# A minibinder against a TOBE domain-containing protein

The target is a TOBE domain-containing protein from Pseudomonadota.

Target sequence: HDQVEAITLANRIVIMRDGHVQQVGAPLEVYDRPVNLFVAGFIGSPEMNLVEGRAANGVFESGALRIALPEQYRAANEDIVFGIRPEHIALGEGPDALAFEVVVIEQLGAQTLTIGEVSGVRLRILTDRVDNWKFGQRIPVRLQAGRLHLFSKSTGQRL

Starting binder: MNEPIKVVRDENGKIQIIIFVDKDGDIEEISDEELAEFAKEALKEVAKQLGLDPKEVDMIMVIRMDGKLYVFVNTKKKRFEFKEKR

Modelled complex:
């Protein structure tokens, strides 16, 4: 919580773990391209959604969840952790829309943080305030394609 | 100007400590490499002041244009409150 205030004021940040430097950079650079799972889970509020699965043939798969991957990940063929920040999941219909089923709604004032499920996978979304959603309601959502993160499951490093 | 140490908790109750450290000089000219080395030294000093092994401390270093360094510290073991001194 207080990380957001400190990071908002910073020109550059250094993230360390266990005595080792993990990443150095401007806040937006680190936010946009965390180098590993530790950094991804450490920076940003609410936390990035992280989902274990497999990338192969241009598709990320986790149970019943299927997500088409951007071209840069077409060659990926390994177990990964897929990441998408709650604020980068947008409301909207379309052929690539996912059915987000509402589970928990947290009103933050100007924004709403909603926990729900897509194909059995729990995700958080952060939207402008929404006053009329209910438990069990299905909402079409789309992942912003330029905002996907893929990390190696075995090393935790960004692909 | 020194600011007090803030204690912050994550969603799992793990304690994160923010330590503000003043640094004179032109912060814009510090390379990422120099900043990483400074962060390592700051971690050693913070761990020493807290009586911890540096490997038990997670840390973010935050830097502003006004030449001040703000150090954000997370510990694996317990909550600490202390006041930074120059």
């Amino acid at each position: 919580h207080d990380q957001v205030e400190a990071i908002t004021l910073a020109n550059r940040i250094v993230i360390m773990r266990d005595g080792h430097v993990q990443q150095v950079g401007a806040p937006l650079e680190v936010y946009d391209r965390p180098v590993n799972l530790f950094v991804a889970g450490f920076i940003g509020s609410p936390e990035m959604n992280l989902v274990e699965g497999r990338a192969a043939n241009g598709v990320f798969e986790s149970g019943a969840l299927r997500i088409a991957l951007p071209e840069q990940y077409r060659a990926a063929n390994e177990d990964i952790v897929f990441g998408i920040r709650p604020e980068h999941i947008a409301l909207g219909e379309g052929p690539d829309a996912l059915a987000f089923e509402v589970v928990v709604i947290e009103q933050l004032g100007a924004q709403t943080l909603t926990i729900g499920e897509v194909s059995g996978v729990r995700l958080r979304i952060l939207t402008d305030r929404v006053d009329n959603w209910k438990f069990g309601q299905r909402i079409p959502v789309r992942l912003q394609a330029g905002r996907l993160h893929l990390f190696s499951k075995s090393t935790g490093q960004r692909l | 100007m020194n600011e007090p140490i803030k204690v912050v908790r994550d969603e799992n109750g793990k304690i994160q400590i923010i330590i503000f450290v003043d640094k004179d000089g032109d912060i814009e000219e510090i390379s990422d490499e120099e900043l990483a080395e400074f962060a390592k030294e700051a971690l050693k000093e913070v761990a020493k002041q807290l009586g911890l092994d540096p490997k038990e401390v997670d840390m973010i270093m935050v830097i502003r244009m006004d030449g001040k360094l703000y150090v954000f510290v997370n510990t694996k073991k317990k909550r600490f409150e202390f006041k930074e001194k120059r």

All structures and binding outcomes here are computed, so experiments could tell a different story.

## The binder's third strand

The first design combines M61L, I63V and D66P. In strand 3, M61 makes a backbone hydrogen bond to target V14 and rests against it, while I63 pairs with the backbone of target N11 and R12. D66, in the following loop, has no regular partner. Relative to the starting binder, the mutations greatly strengthen the predicted association, and this design becomes the baseline.

L61 now lies against target I7 and F42, V63 meets target A6 and A10, and P66 grazes target N11. Binder V62 picks up target V14, and binder R64 takes over the pairing with target N11 and R12. The strand appears to have slipped by one residue, turning positions 61 and 63 toward a hydrophobic patch. That could explain the gain, though no single mutation can be credited.

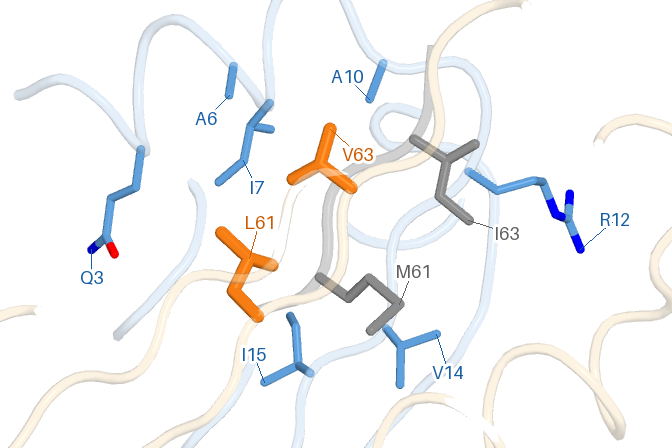
M61L and I63V near target Q3, A6, I7, A10, R12, V14 and I15, with old side chains gray, new ones orange and target residues blue. Here and below, any dashes link polar atoms that lie close in one sampled model; the text goes by what most predictions agree on, which may be fewer bonds.

Next comes R64F. Besides its backbone pairing, R64 hydrogen-bonds to target N11 and lies along target R12, despite their shared positive charge. Compared with the baseline, the mutation produces looser predicted binding. F64 keeps the pairing and touches target R12 and V14, but its ring cannot make the extra bond to N11. That loss may outweigh any relief of repulsion.

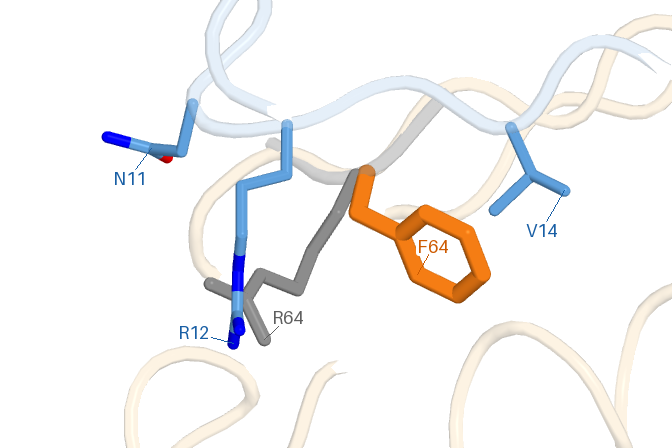
R64F beside target N11, R12 and V14.

## Helix 1, the preceding loop and position 64

A36E replaces a helix 1 alanine that touches target V21. Predicted affinity stays about level with the baseline, and the mutation is not kept. E36 reaches both target V21 and V24, which suggests there is room for a longer side chain but little to gain from it.

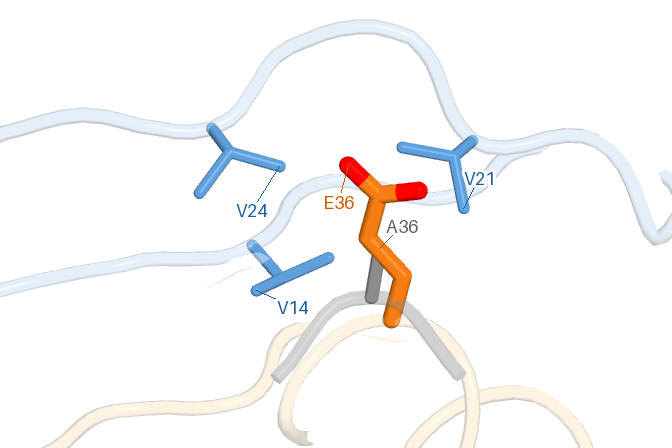
A36E with target V14, V21 and V24.

I27V trims a loop residue that has no lasting contact with the target. It strengthens the modelled association relative to the baseline and is carried forward into the new one. V27 makes no lasting contact either, although binder M65 now meets target A6. Any effect is presumably indirect, and the contacts do not establish its cause.

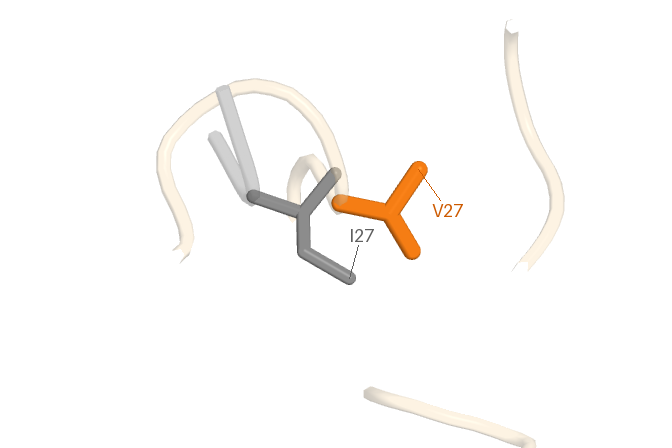
I27V, with no target residue near enough to be drawn.

R64F is now made in the V27 background, again replacing the arginine that bonds to target N11 and lies along target R12. Against this baseline, it produces much looser predicted binding. F64 moves onto target A6, L9 and A10 and loses its backbone pairing, while binder I60 and M65 give up their packing against target M16 and A6, respectively. The ring may be drawing the strand out of alignment as it finds a hydrophobic surface.

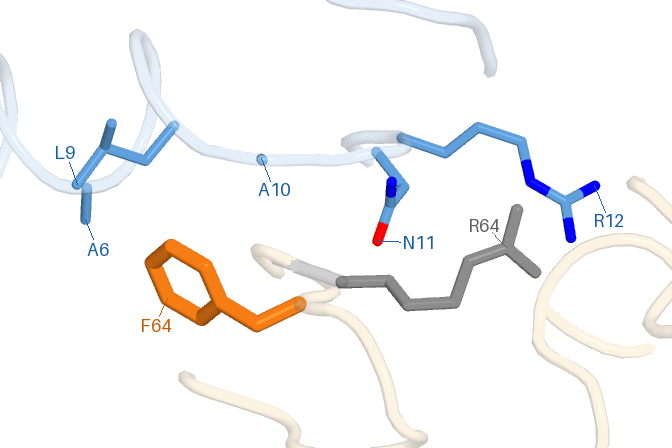
R64F with target A6, L9, A10, N11 and R12.

L43H changes a helix 1 leucine with no consistent target partner in the baseline. Predicted affinity decreases. H43 reaches target M16 and G19, but binder A39 leaves target M16, and binder Q16 loses its hydrogen bond to target Q3. A polar ring may seat the helix less well than leucine does, even while making contacts of its own.

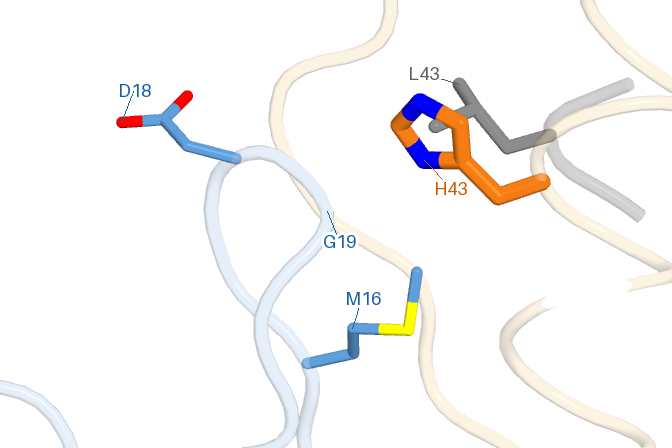
L43H near target M16, D18 and G19.

## The two faces of strand 3

The next design carries I60V, R64W and P66F. I60 pairs with and leans on target M16, R64 engages target N11 and R12, and P66 brushes target L9 and N11. Together the mutations greatly weaken the predicted association relative to the baseline.

V60 preserves the contacts with target M16, and F66 adds a backbone hydrogen bond to target N11. W64 keeps only the backbone pairing, and the bond from binder Q16 to target Q3 disappears. Losing the arginine side chain is a plausible cause, given the R64F results, but this design does not isolate it.

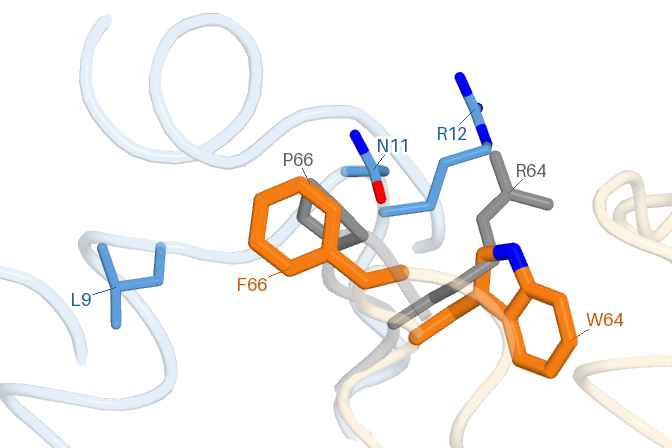
R64W and P66F beside target L9, N11 and R12.

M59I, L61A and V63I alter the strand's other face. M59 contacts target I15, F38 and F42; L61 sits among target Q3, I7, I13 and F42; and V63 covers target A6 and A10. Computed binding is much looser than for the baseline.

I59 only skims target M16, A61 touches target I15 and F42, and I63 spreads across target A6, I7, A10 and I13. Binder V62 also loses its packing against target V14. Extra bulk at 63 apparently cannot make up for the reduced reach at 59 and 61, although their separate effects are unknown.

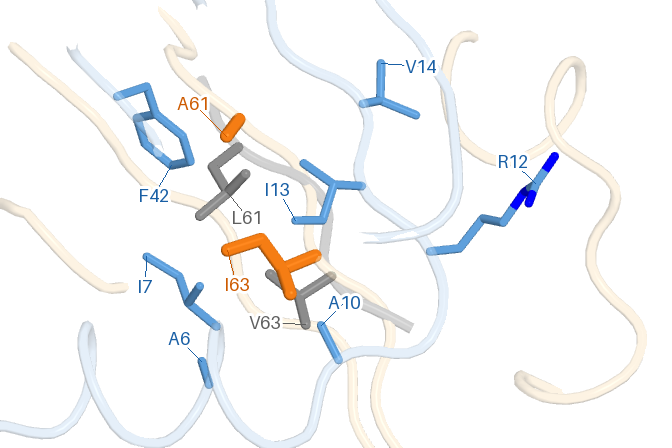
V63I and L61A among target A6, I7, A10, R12, I13, V14 and F42.

## Helix and strand around target V14 and M16

A36E, L43K and V62T come together. A36 lightly touches target V14 and V21, L43 has no regular partner, and V62 both pairs with and rests on target V14. Predicted affinity falls far below the baseline. No reliable bound arrangement emerges, so there are no new contacts to read. Adding two charges and a hydroxyl around a largely nonpolar surface may be too costly.

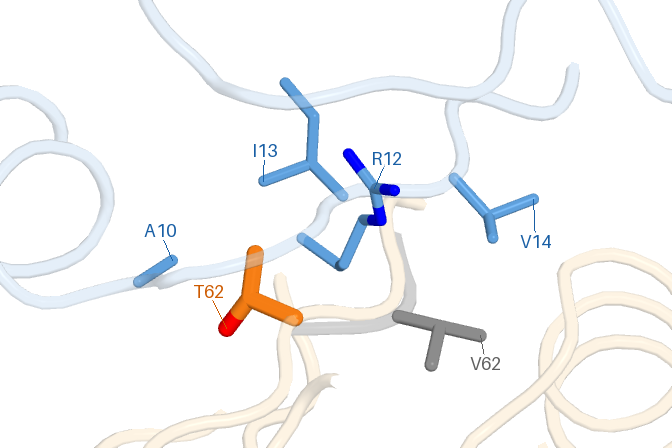
V62T with target A10, R12, I13 and V14.

A39H enlarges the helix alanine that sits against target M16. Relative to the baseline, it greatly weakens the computed association. The binder can no longer be placed with confidence. The helix probably approaches so closely here that a methyl group fits where an imidazole ring does not.

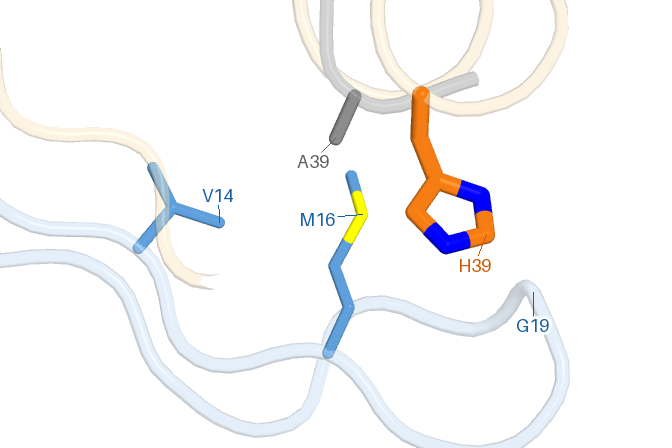
A39H near target V14, M16 and G19.

Another design joins A36E, L43H and R64F. In the baseline, A36 grazes target V14 and V21, L43 makes no persistent contact, and R64 holds target N11 and R12. The combination produces much looser predicted binding.

E36 and H43 hydrogen-bond to the target backbone at V21 and G19, respectively, and F64 keeps its pairing while touching target R12 and V14. However, the binder shifts, and its D32 loses both a salt bridge to target R12 and contact with target V24. The new bonds seem a poor exchange, consistent with L43H and R64F each being unfavorable alone.

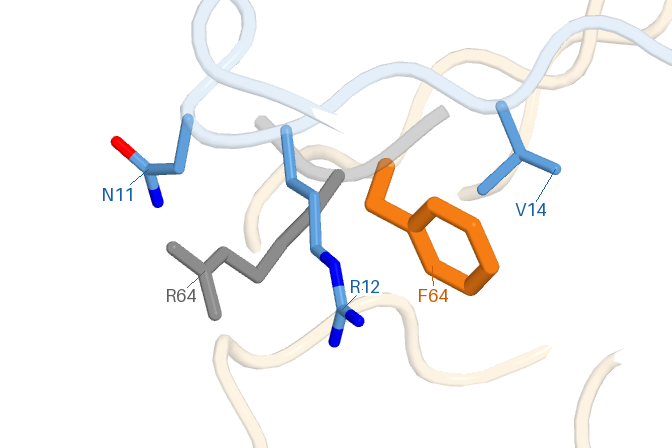
R64F in the combined design, with target N11, R12 and V14.

K40L replaces a helix lysine that lies against target M16. Modelled affinity decreases from the baseline. L40 touches the same methionine, so the contacts do not explain the difference. Possibly lysine already supplies enough nonpolar surface through its stem, while its charged tip better suits the solvent.

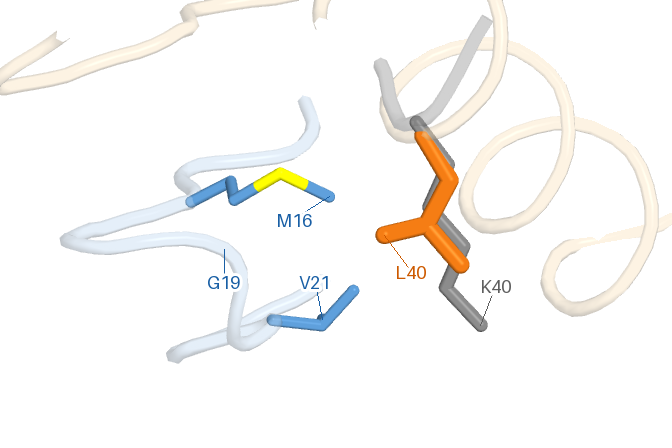
K40L beside target M16, G19 and V21.

L43K is then made alone, at the leucine that lacks a regular target partner. It sharply weakens the predicted association relative to the baseline, leaving no dependable model of the complex. This mutation could therefore account for the earlier result with A36E and V62T, though V62T remains untested alone. Since histidine is also unfavorable, the leucine may provide hydrophobic support that holds the helix in place.

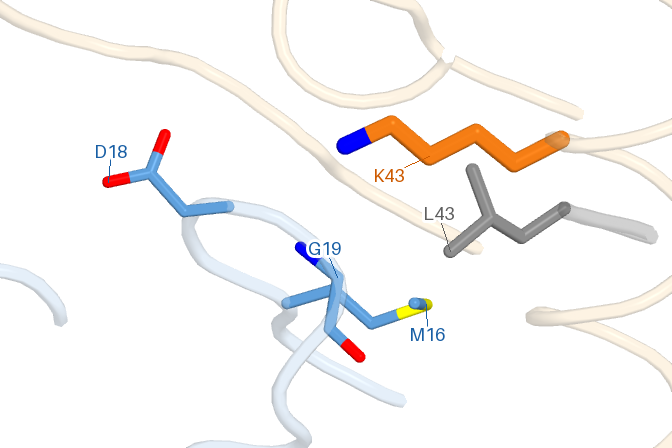
L43K with target M16, D18 and G19.

A39V adds two methyl groups to the alanine facing target M16. Compared with the baseline, it gives much looser computed binding, and the binder's position becomes uncertain. Both nonpolar valine and polar histidine are poorly tolerated here, which points to size as the constraint. Valine's branched side chain is also less suited to a helix.

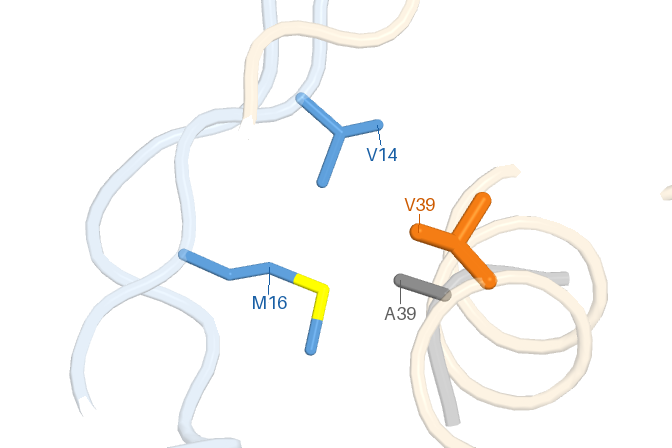
A39V next to target V14 and M16.

## Strand 3 and its surroundings

E3K, M59T and I60L are combined next. E3 is a loop residue without a consistent contact, M59 touches target I15, F38 and F42, and I60 pairs with and rests against target M16. Predicted affinity is roughly maintained, and the baseline stays unchanged.

K3 finds no partner, T59 retains only target F38, and L60 does what isoleucine did. Position 59 thus appears to tolerate a smaller side chain, unless the other mutations compensate. That casts more suspicion on L61A or V63I in the earlier design containing M59I.

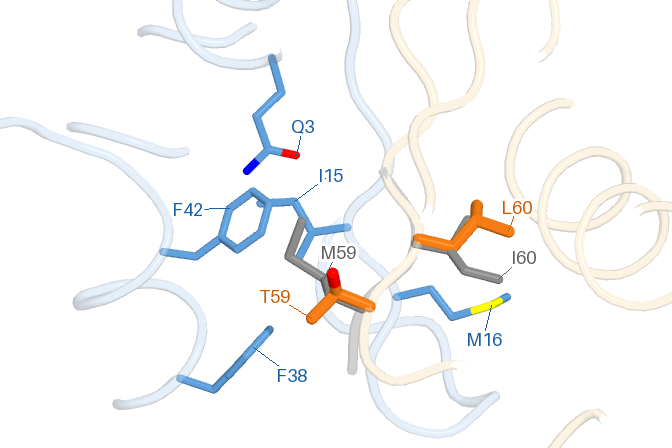
M59T and I60L with target Q3, I15, M16, F38 and F42.

E11Y puts an aromatic ring at a binder loop position with no persistent target contact. It weakens the modelled association relative to the baseline. Y11 has no regular partner either. Elsewhere, binder D58 and K76 engage target D18, with D58 bringing a like charge close, and binder M65 leaves target A6. These remote changes offer no clear explanation.

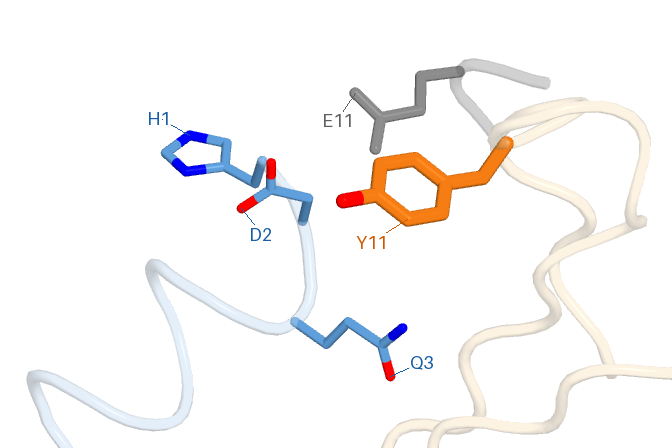
E11Y with target H1, D2 and Q3.

L35I, D58T and V63K span the helix and strand. L35 lies against target R12 and V14, D58 brushes target R17 and F38, and V63 covers target A6 and A10. The design is predicted to bind far more loosely than the baseline and yields no trustworthy bound structure. Burying a lysine charge against two alanines is a likely problem, but the other mutations may contribute.

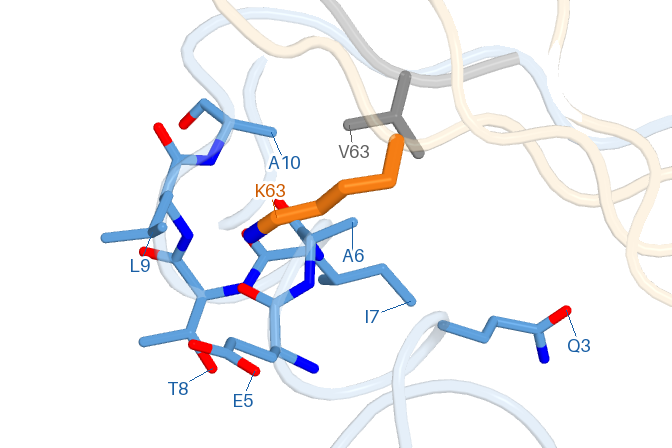
V63K laid onto the baseline's pose, with target Q3, E5, A6, I7, T8, L9 and A10.

R64T puts a short polar residue in place of the arginine that bonds to target N11 and lies along target R12. Predicted affinity drops steeply from the baseline. T64 keeps the backbone pairing and adds a hydrogen bond to the backbone of target R12, but loses the side-chain bond to N11 and the packing along R12. As with the aromatic replacements, what seems to be missing is arginine's combination of reach and hydrogen bonding.

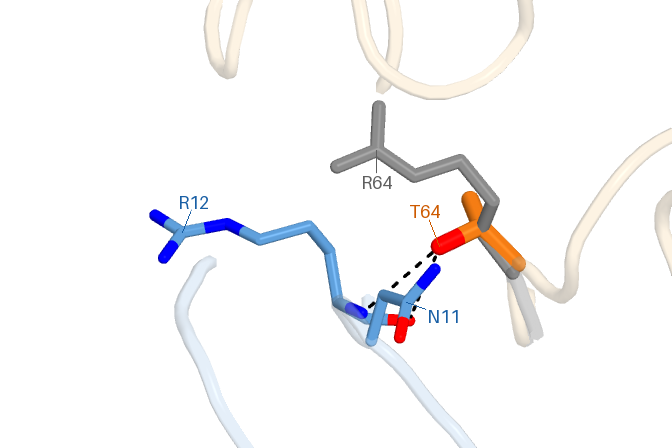
R64T beside target N11 and R12.

## The interface as a whole

The best design carries M61L, I63V, D66P and I27V, and is predicted to bind far better than the starting binder.

Final sequence: MNEPIKVVRDENGKIQIIIFVDKDGDVEEISDEELAEFAKEALKEVAKQLGLDPKEVDMILVVRMPGKLYVFVNTKKKRFEFKEKR

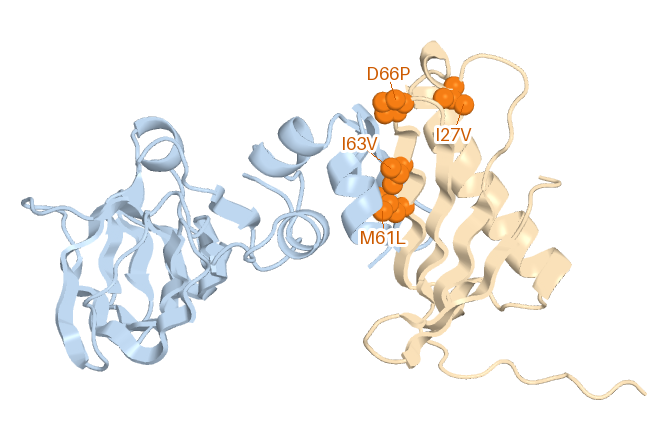
The final complex, with the target pale blue, the binder pale orange and side chains that differ from the start as orange spheres.

The predictions favor a binder that lays a strand alongside the target's own, with binder positions 60, 62 and 64 pairing to target M16, V14 and N11/R12, respectively. Aliphatic side chains suit 60 and 62, and arginine is preferred at 64 despite the neighboring positive charge. On the strand's other face, leucine at 61 and valine at 63 cover the hydrophobic patch formed by target A6, I7, A10, I13 and F42. Position 59 appears more forgiving.

Along binder helix 1, the favored arrangement has D32 forming a salt bridge with target R12, L35 against target V14, and a small alanine at 39 against target M16. Lysine is preferred to leucine at 40, and leucine is worth keeping at 43 even without a persistent target contact. The predictions argue against enlarging position 39, placing histidine or lysine at 43, and exchanging R64 for an aromatic or short side chain. Less directly, from combined mutations, they also caution against shrinking 61 or putting a charge at 63.